Client: The target is a bacterial Killer protein, with this sequence: MSIRSFASKATETLFRTGRHKDFSGIAKVAVRKLDMLEAATVLQDLRSPPANHLEALKGDRAGQHSIRINDQFRICFIWGSSGPEQVEIVDYH

The starting binder is a nanobody: QLQLVESGGGLVQAGGSMRLSCAASRNVIDLWVGWHRQAPGKQRELVAKIIGRLINYADSVKGRFTISRDNTKNTVYLQMNSLKVEDTAVYYCAAFDDEDGKEYWGQGTQVTVSS

The two are predicted to dock like this:
Amino acid sequence: MSIRSFASKATETLFRTGRHKDFSGIAKVAVRKLDMLEAATVLQDLRSPPANHLEALKGDRAGQHSIRINDQFRICFIWGSSGPEQVEIVDYH
Amino acid sequence: QLQLVESGGGLVQAGGSMRLSCAASRNVIDLWVGWHRQAPGKQRELVAKIIGRLINYADSVKGRFTISRDNTKNTVYLQMNSLKVEDTAVYYCAAFDDEDGKEYWGQGTQVTVSS
Repeated sequence: MSIRSFASKATETLFRTGRHKDFSGIAKVAVRKLDMLEAATVLQDLRSPPANHLEALKGDRAGQHSIRINDQFRICFIWGSSGPEQVEIVDYH
Repeated sequence: QLQLVESGGGLVQAGGSMRLSCAASRNVIDLWVGWHRQAPGKQRELVAKIIGRLINYADSVKGRFTISRDNTKNTVYLQMNSLKVEDTAVYYCAAFDDEDGKEYWGQGTQVTVSS
């Protein structure tokens, strides 16, 4: 299902153009992970590949999920009824 | 290492169908594997790609092209229906392995759609 909204302009720019200065070292991998969000029809589709480490978040991000880009970056999102919402690349060191 | 070998290209009439194959040297279920094309004088563009159960299509081919994978043969297919002259291009199989950071490309197969 198509991504419905982004929580950051930088993430949206990266998805739409393939480039953003904040993400230059991860741009190709990050776009491929965002493409997975775009293609998913149910949340469980994102468990494959296992390296996504699909996770329900807690605390300040309760109600969100994440998939892994690498050891430092994840994509956080709300799995909405019409598709992923508030999609954002987040630095998790 | 991953080797990709395309086959199935050739000449076809507009409105016709053609199936491309991409034979991989190992299992690719956990990699984005797909098809890109380059028409004369144009930039290479994504056509379709698959990883696990997830599929992306370019808008220009949605409803006409279908990507699929046979894991027992390590082969990814592109079924192209309702072909148009603008589908004429060299079609490349490509795979990306996020674990090693490498991109793998085949040598390409020509698809020519005549009116």

Where do they meet?

Consultant: On a mostly helical stretch of the target, from Lys28 to Ala51. Numbering runs sequentially along each chain, with no antibody scheme. All structures and binding effects here are computed predictions, not measurements.

In the binder's CDR1, Asp30 rests on target Pro49, while Trp32 lies across target Arg32, Asp35 and Met36. In CDR2, Ile51 and Leu54 cover a largely nonpolar patch around that methionine, and Lys49 and Arg53 form salt bridges with target Asp35 and Asp45, respectively. In CDR3, Phe96 and Asp98 meet target Arg32, and Glu103 pairs with target Lys28.

Each step is compared with the incumbent, the best design so far. Mutations always name binder residues.

Client: Imagine the starting binder with only Glu103→Asp. How would its affinity compare?

Consultant: Predicted affinity is far lower. Glutamate forms a salt bridge with target Lys28, whereas the aspartate variant has no reliable bound arrangement. The charge is unchanged, so the shorter reach may be the problem.

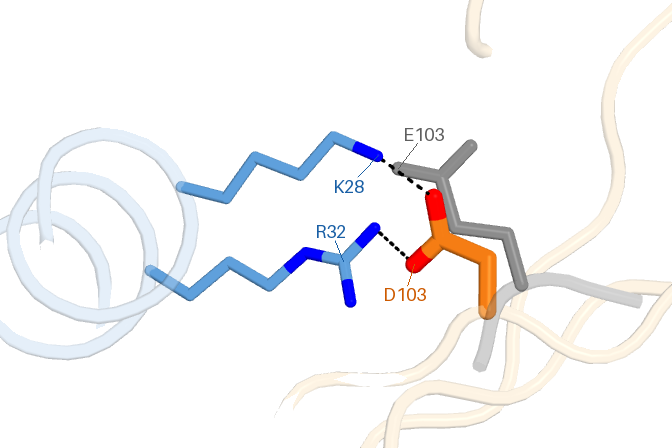
Glu103→Asp near target Lys28 and Arg32, with the old side chain gray, the new one orange and target residues blue. Only one of the repeated predictions is pictured each time, with dashes for its possible hydrogen bonds; the text follows the consensus of the predictions, so the two can differ.

Client: What verdict would you give Val33→Thr?

Consultant: Favourable: predicted binding goes up, and this becomes the incumbent. The mutation swaps a methyl for a hydroxyl in CDR1. Neither residue keeps a steady contact with the target, so contacts don't explain the gain.

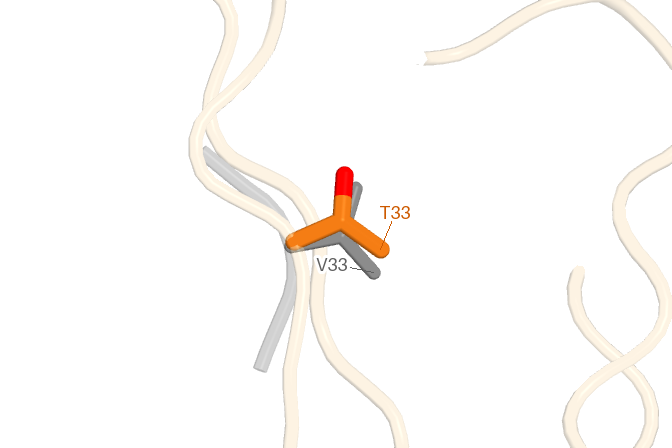
Val33→Thr, with no target residue near enough to draw.

Client: Does Trp32→Tyr improve, impair or maintain binding?

Consultant: It is expected to impair it severely. Tryptophan hydrogen-bonds to the backbone of target Arg32 and lies against that residue, Asp35 and Met36. With tyrosine, the binder cannot be placed with confidence. A smaller aromatic ring apparently cannot reproduce that fit.

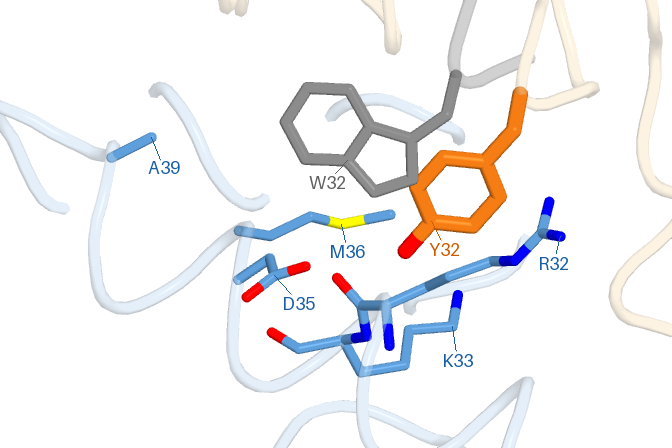
Trp32→Tyr beside target Arg32, Asp35 and Met36.

Client: Suppose the incumbent differs only by Asn56→Lys. What happens to affinity?

Consultant: Modelled affinity is higher, so Lys56 is carried forward with Thr33. This CDR2 asparagine only grazes target Asp35 and Ala39. Lysine lies against Asp35 and forms a salt bridge, plausibly reinforcing the pairing that binder Lys49 makes with the same acid.

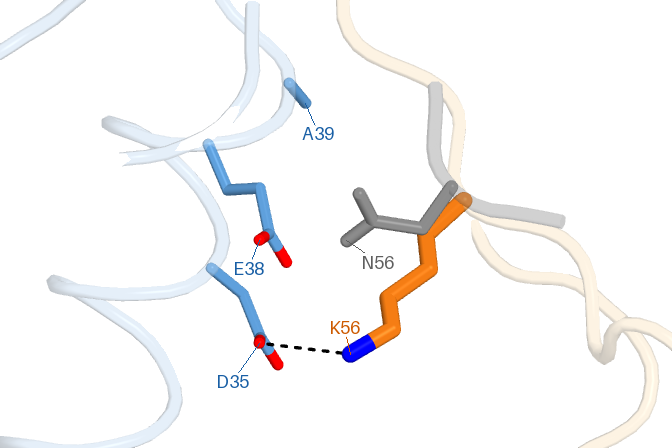
Asn56→Lys with target Asp35, Glu38 and Ala39.

Client: How do you judge Phe96→Tyr?

Consultant: Neutral: computed binding is about flat, and Phe96 stays. Either ring rests against target Arg32, and the added hydroxyl finds no new partner.

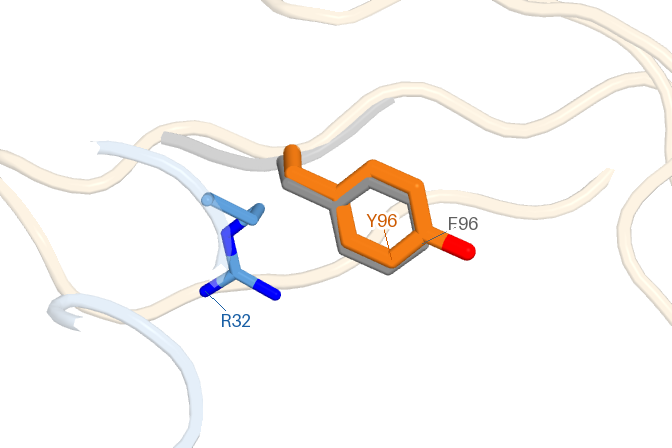
Phe96→Tyr next to target Arg32.

Client: What is your estimate for Asp98→Ser?

Consultant: It is predicted to maintain binding, so the incumbent stands. Aspartate touches target Val29 and forms a salt bridge with Arg32, while serine only brushes that area. New salt bridges may compensate: binder Lys56 with target Glu38, and binder Glu99 with target Lys33.

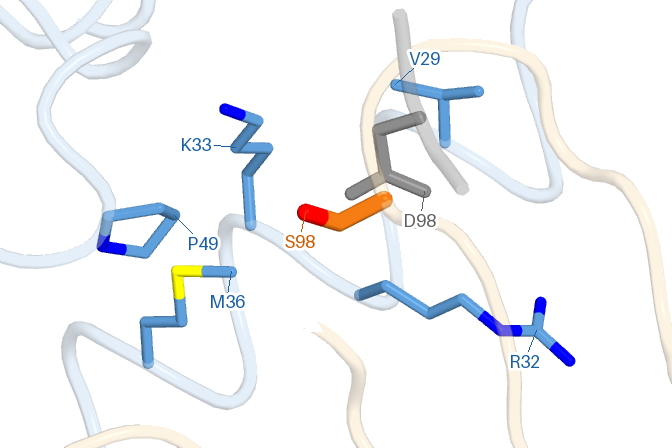
Asp98→Ser among target Val29, Arg32, Lys33, Met36 and Pro49.

Client: Picture the incumbent with Leu54→Phe. How does it compare?

Consultant: Its predicted affinity is much lower. Phenylalanine keeps leucine's contacts with target Met36, Ala39, Ala40 and Asp45 and adds Leu46. Binder Arg53 also regains a salt bridge to target Asp45 that the incumbent lacks. These contacts don't explain the loss, though the bulkier ring may fit awkwardly. More contacts need not mean a better design.

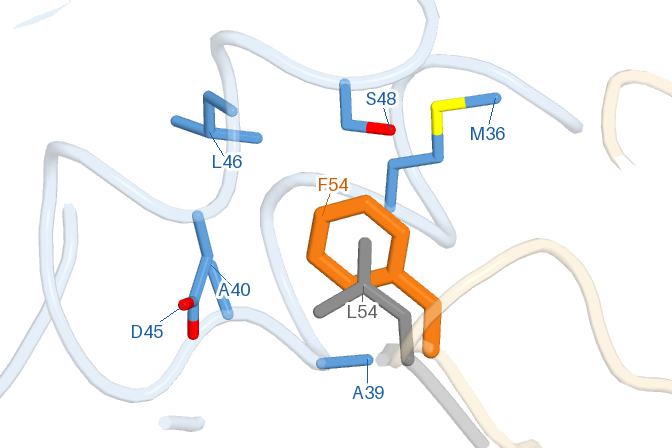
Leu54→Phe with target Met36, Ala39, Ala40, Asp45 and Leu46.

Client: What is the verdict on Asp98→Tyr?

Consultant: Neutral: predicted binding hardly moves, and Asp98 remains. Tyrosine gives up the salt bridge to target Arg32 but spreads over target Val29, Arg32, Lys33 and Met36. Binder Phe96 gains contact with target Lys28 and Val29, while binder Glu103 loses its bridge to that lysine. Added packing seems to offset the lost charge pairs.

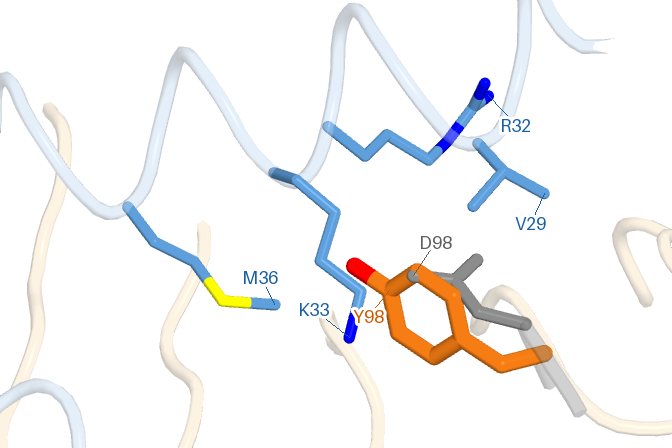
Asp98→Tyr beside target Val29, Arg32, Lys33 and Met36.

Client: Would Ile51→Asp help, hurt or make no difference?

Consultant: It is expected to hurt binding badly. Isoleucine sits against target Met36 and Pro49, and with aspartate no dependable complex emerges. Those nonpolar neighbours probably offer a carboxylate nothing in exchange for the water it must shed.

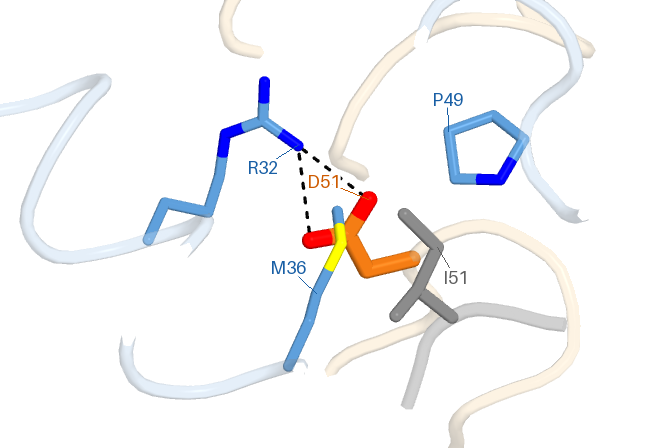
Ile51→Asp near target Arg32, Met36 and Pro49.

Client: How would affinity compare with just Leu54→Val?

Consultant: It is computed to be far lower. Leucine spans the target patch from Met36 to Asp45, but the valine variant's placement is uncertain. Valine is also hydrophobic, but shorter and branched nearer the backbone, which suggests that reach and shape matter here.

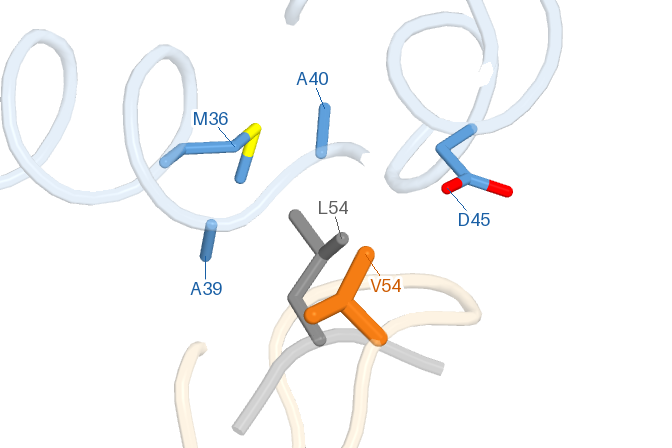
Leu54→Val with target Met36, Ala39, Ala40 and Asp45.

Client: And your verdict on Leu54→Asp?

Consultant: Strongly unfavourable: predicted binding drops, and leucine's packing gives way to an unresolved binding mode. Aspartate would put a negative charge against the target's methionine and alanines, close to its Asp45, which is presumably costly.

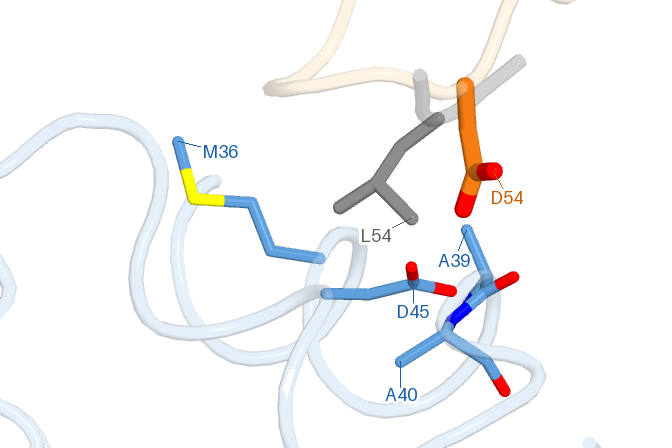
Leu54→Asp beside target Met36, Ala39, Ala40 and Asp45.

Client: Estimate the effect of Trp32→Pro.

Consultant: It greatly impairs modelled binding. No trustworthy arrangement replaces tryptophan's hold on the target helix. Proline has neither the broad ring nor a hydrogen-bond donor, and it may also distort the binder's backbone.

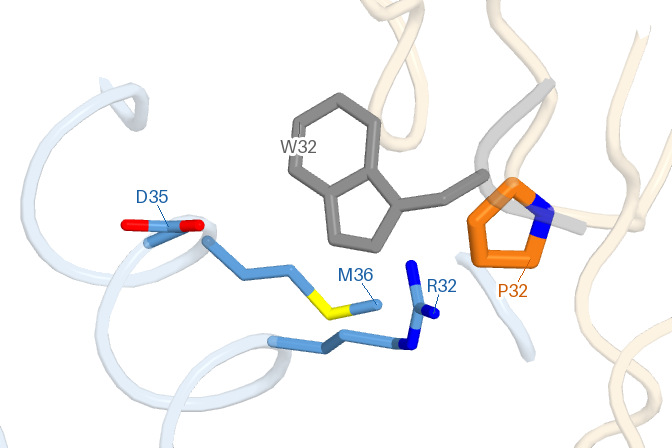
Trp32→Pro near target Arg32, Asp35 and Met36.

Client: Imagine Trp32→Gln instead. Where does affinity land?

Consultant: Far below the incumbent's, by prediction. Tryptophan's contacts have no clear counterpart, because this variant docks unconvincingly. Glutamine can donate a hydrogen bond, so that ability seems insufficient without the indole's shape and surface.

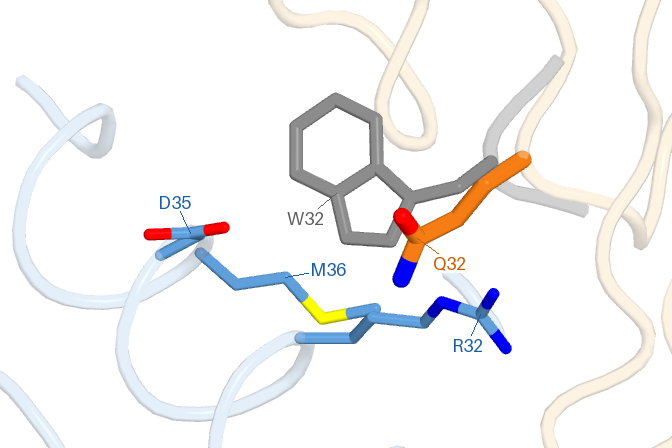
Trp32→Gln with target Arg32, Asp35 and Met36.

Client: How would you rate Asp98→Gly?

Consultant: Unfavourable: computed binding falls steeply. The salt bridge to target Arg32 goes, and glycine merely skims target Val29 and Lys33, although binder Glu99 gains a bridge to that lysine. Serine and tyrosine lose the Arg32 bridge without this penalty, so the cause may be glycine's flexibility or its lack of a side chain.

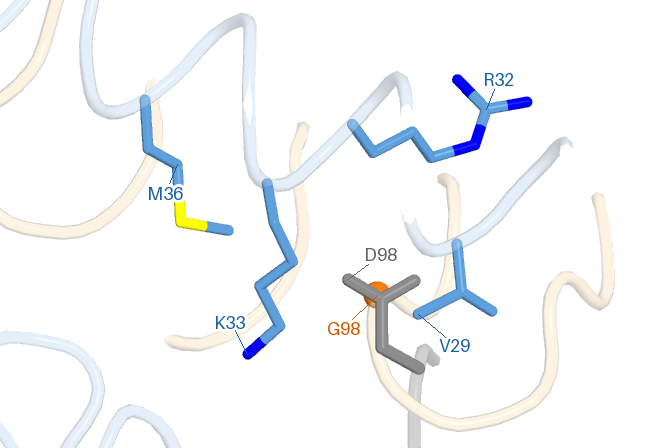
Asp98→Gly among target Val29, Arg32, Lys33 and Met36.

Client: Does Ile55→Leu raise, lower or preserve binding?

Consultant: It is expected to preserve it, and Ile55 stays. Both side chains make only glancing contact with target Ala39, so moving the branch point at this CDR2 position probably changes little.

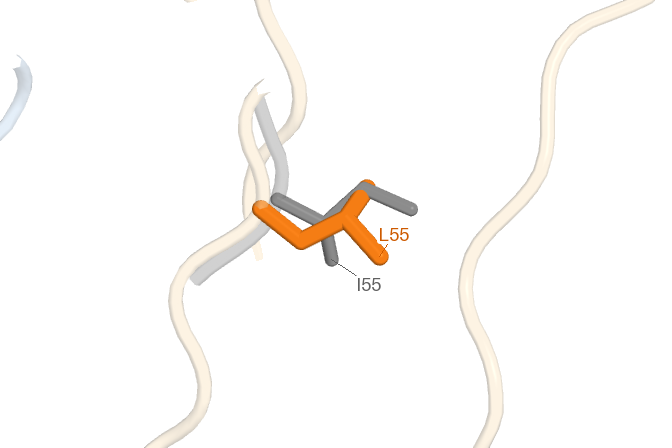
Ile55→Leu, with no target residue within drawing range.

Client: Take the incumbent with Leu54→Lys. How does its affinity compare?

Consultant: It is predicted to be much lower. Leucine nestles against target Met36, Ala39, Ala40 and Asp45, while the lysine variant finds no convincing position. Lysine could in principle pair with that aspartate, but the mostly nonpolar patch appears to suit neither its charge nor its shape.

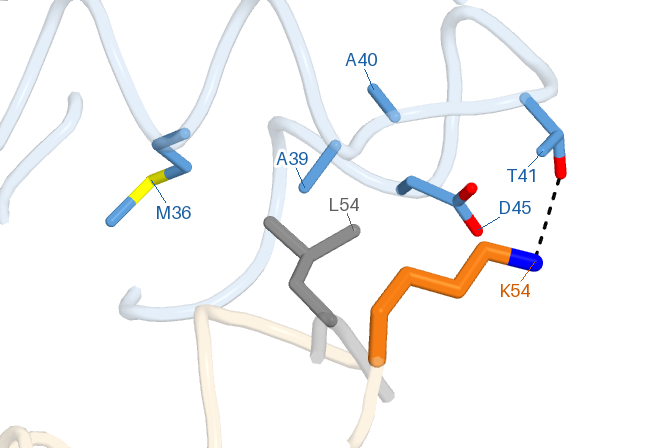
Leu54→Lys near target Met36, Ala39, Ala40, Thr41 and Asp45.

Client: What verdict does Asp100→Leu get?

Consultant: Favourable: modelled binding rises, and this becomes the incumbent. Neither residue at this CDR3 position touches the target consistently, so direct contacts give no explanation. Removing a charge from an acidic loop might alter how it sits, but that is conjecture.

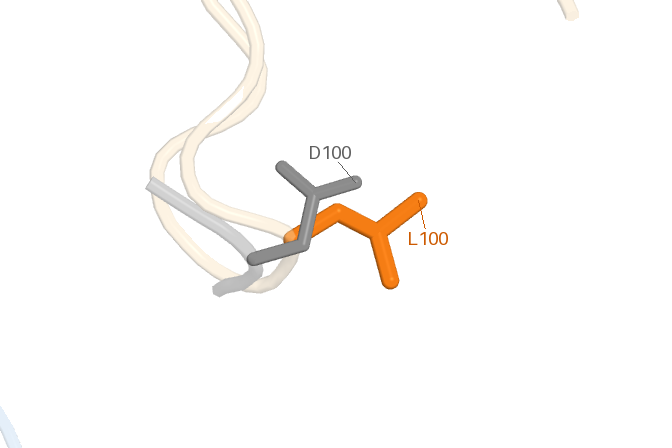
Asp100→Leu, with no target residue close enough to show.

Client: Which design ranks best overall?

Consultant: The one carrying Val33→Thr + Asn56→Lys + Asp100→Leu: QLQLVESGGGLVQAGGSMRLSCAASRNVIDLWTGWHRQAPGKQRELVAKIIGRLIKYADSVKGRFTISRDNTKNTVYLQMNSLKVEDTAVYYCAAFDDELGKEYWGQGTQVTVSS

Its predicted binding is far better than the start's, and its interface is modelled with confidence. Most starting contacts persist, though binder Arg53 no longer bridges to target Asp45. Binder Lys56 pairs with target Asp35, and binder Glu99 touches target Ala51 and forms a salt bridge with Arg68 on a target strand.

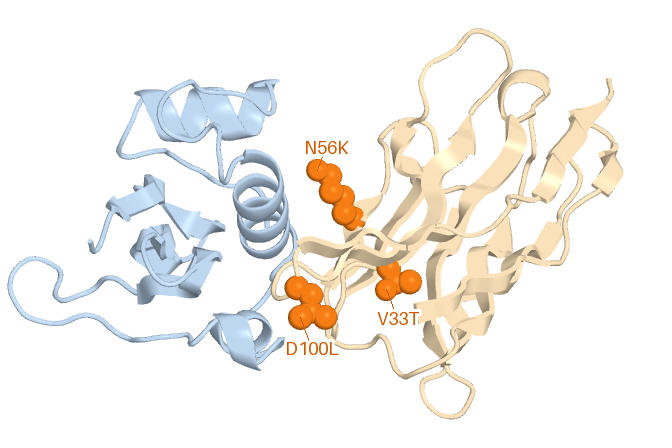
The final complex, with the target pale blue, the binder pale orange and side chains that differ from the start as orange spheres.

Client: So what does this target want from a binder?

Consultant: The predictions favour a closely fitted nonpolar core around target Met36, made of binder Trp32 with its hydrogen bond to the target backbone, Ile51 and Leu54. Around it, they favour complementary charges: binder Lys49 and Lys56 at target Asp35, and a glutamate at binder 103 to reach target Lys28.

Near target Arg32 there is more freedom: binder 96 accepts phenylalanine or tyrosine, and 98 accepts aspartate, serine or tyrosine. Binder Thr33 and Leu100 are favoured too, without steady contacts of their own.

On the binder, the predictions argue against replacing Trp32, putting an acid at 51, resizing or charging Leu54, using glycine at 98 or shortening Glu103. At 32, 54 and 103, even conservative mutations carry a large predicted cost.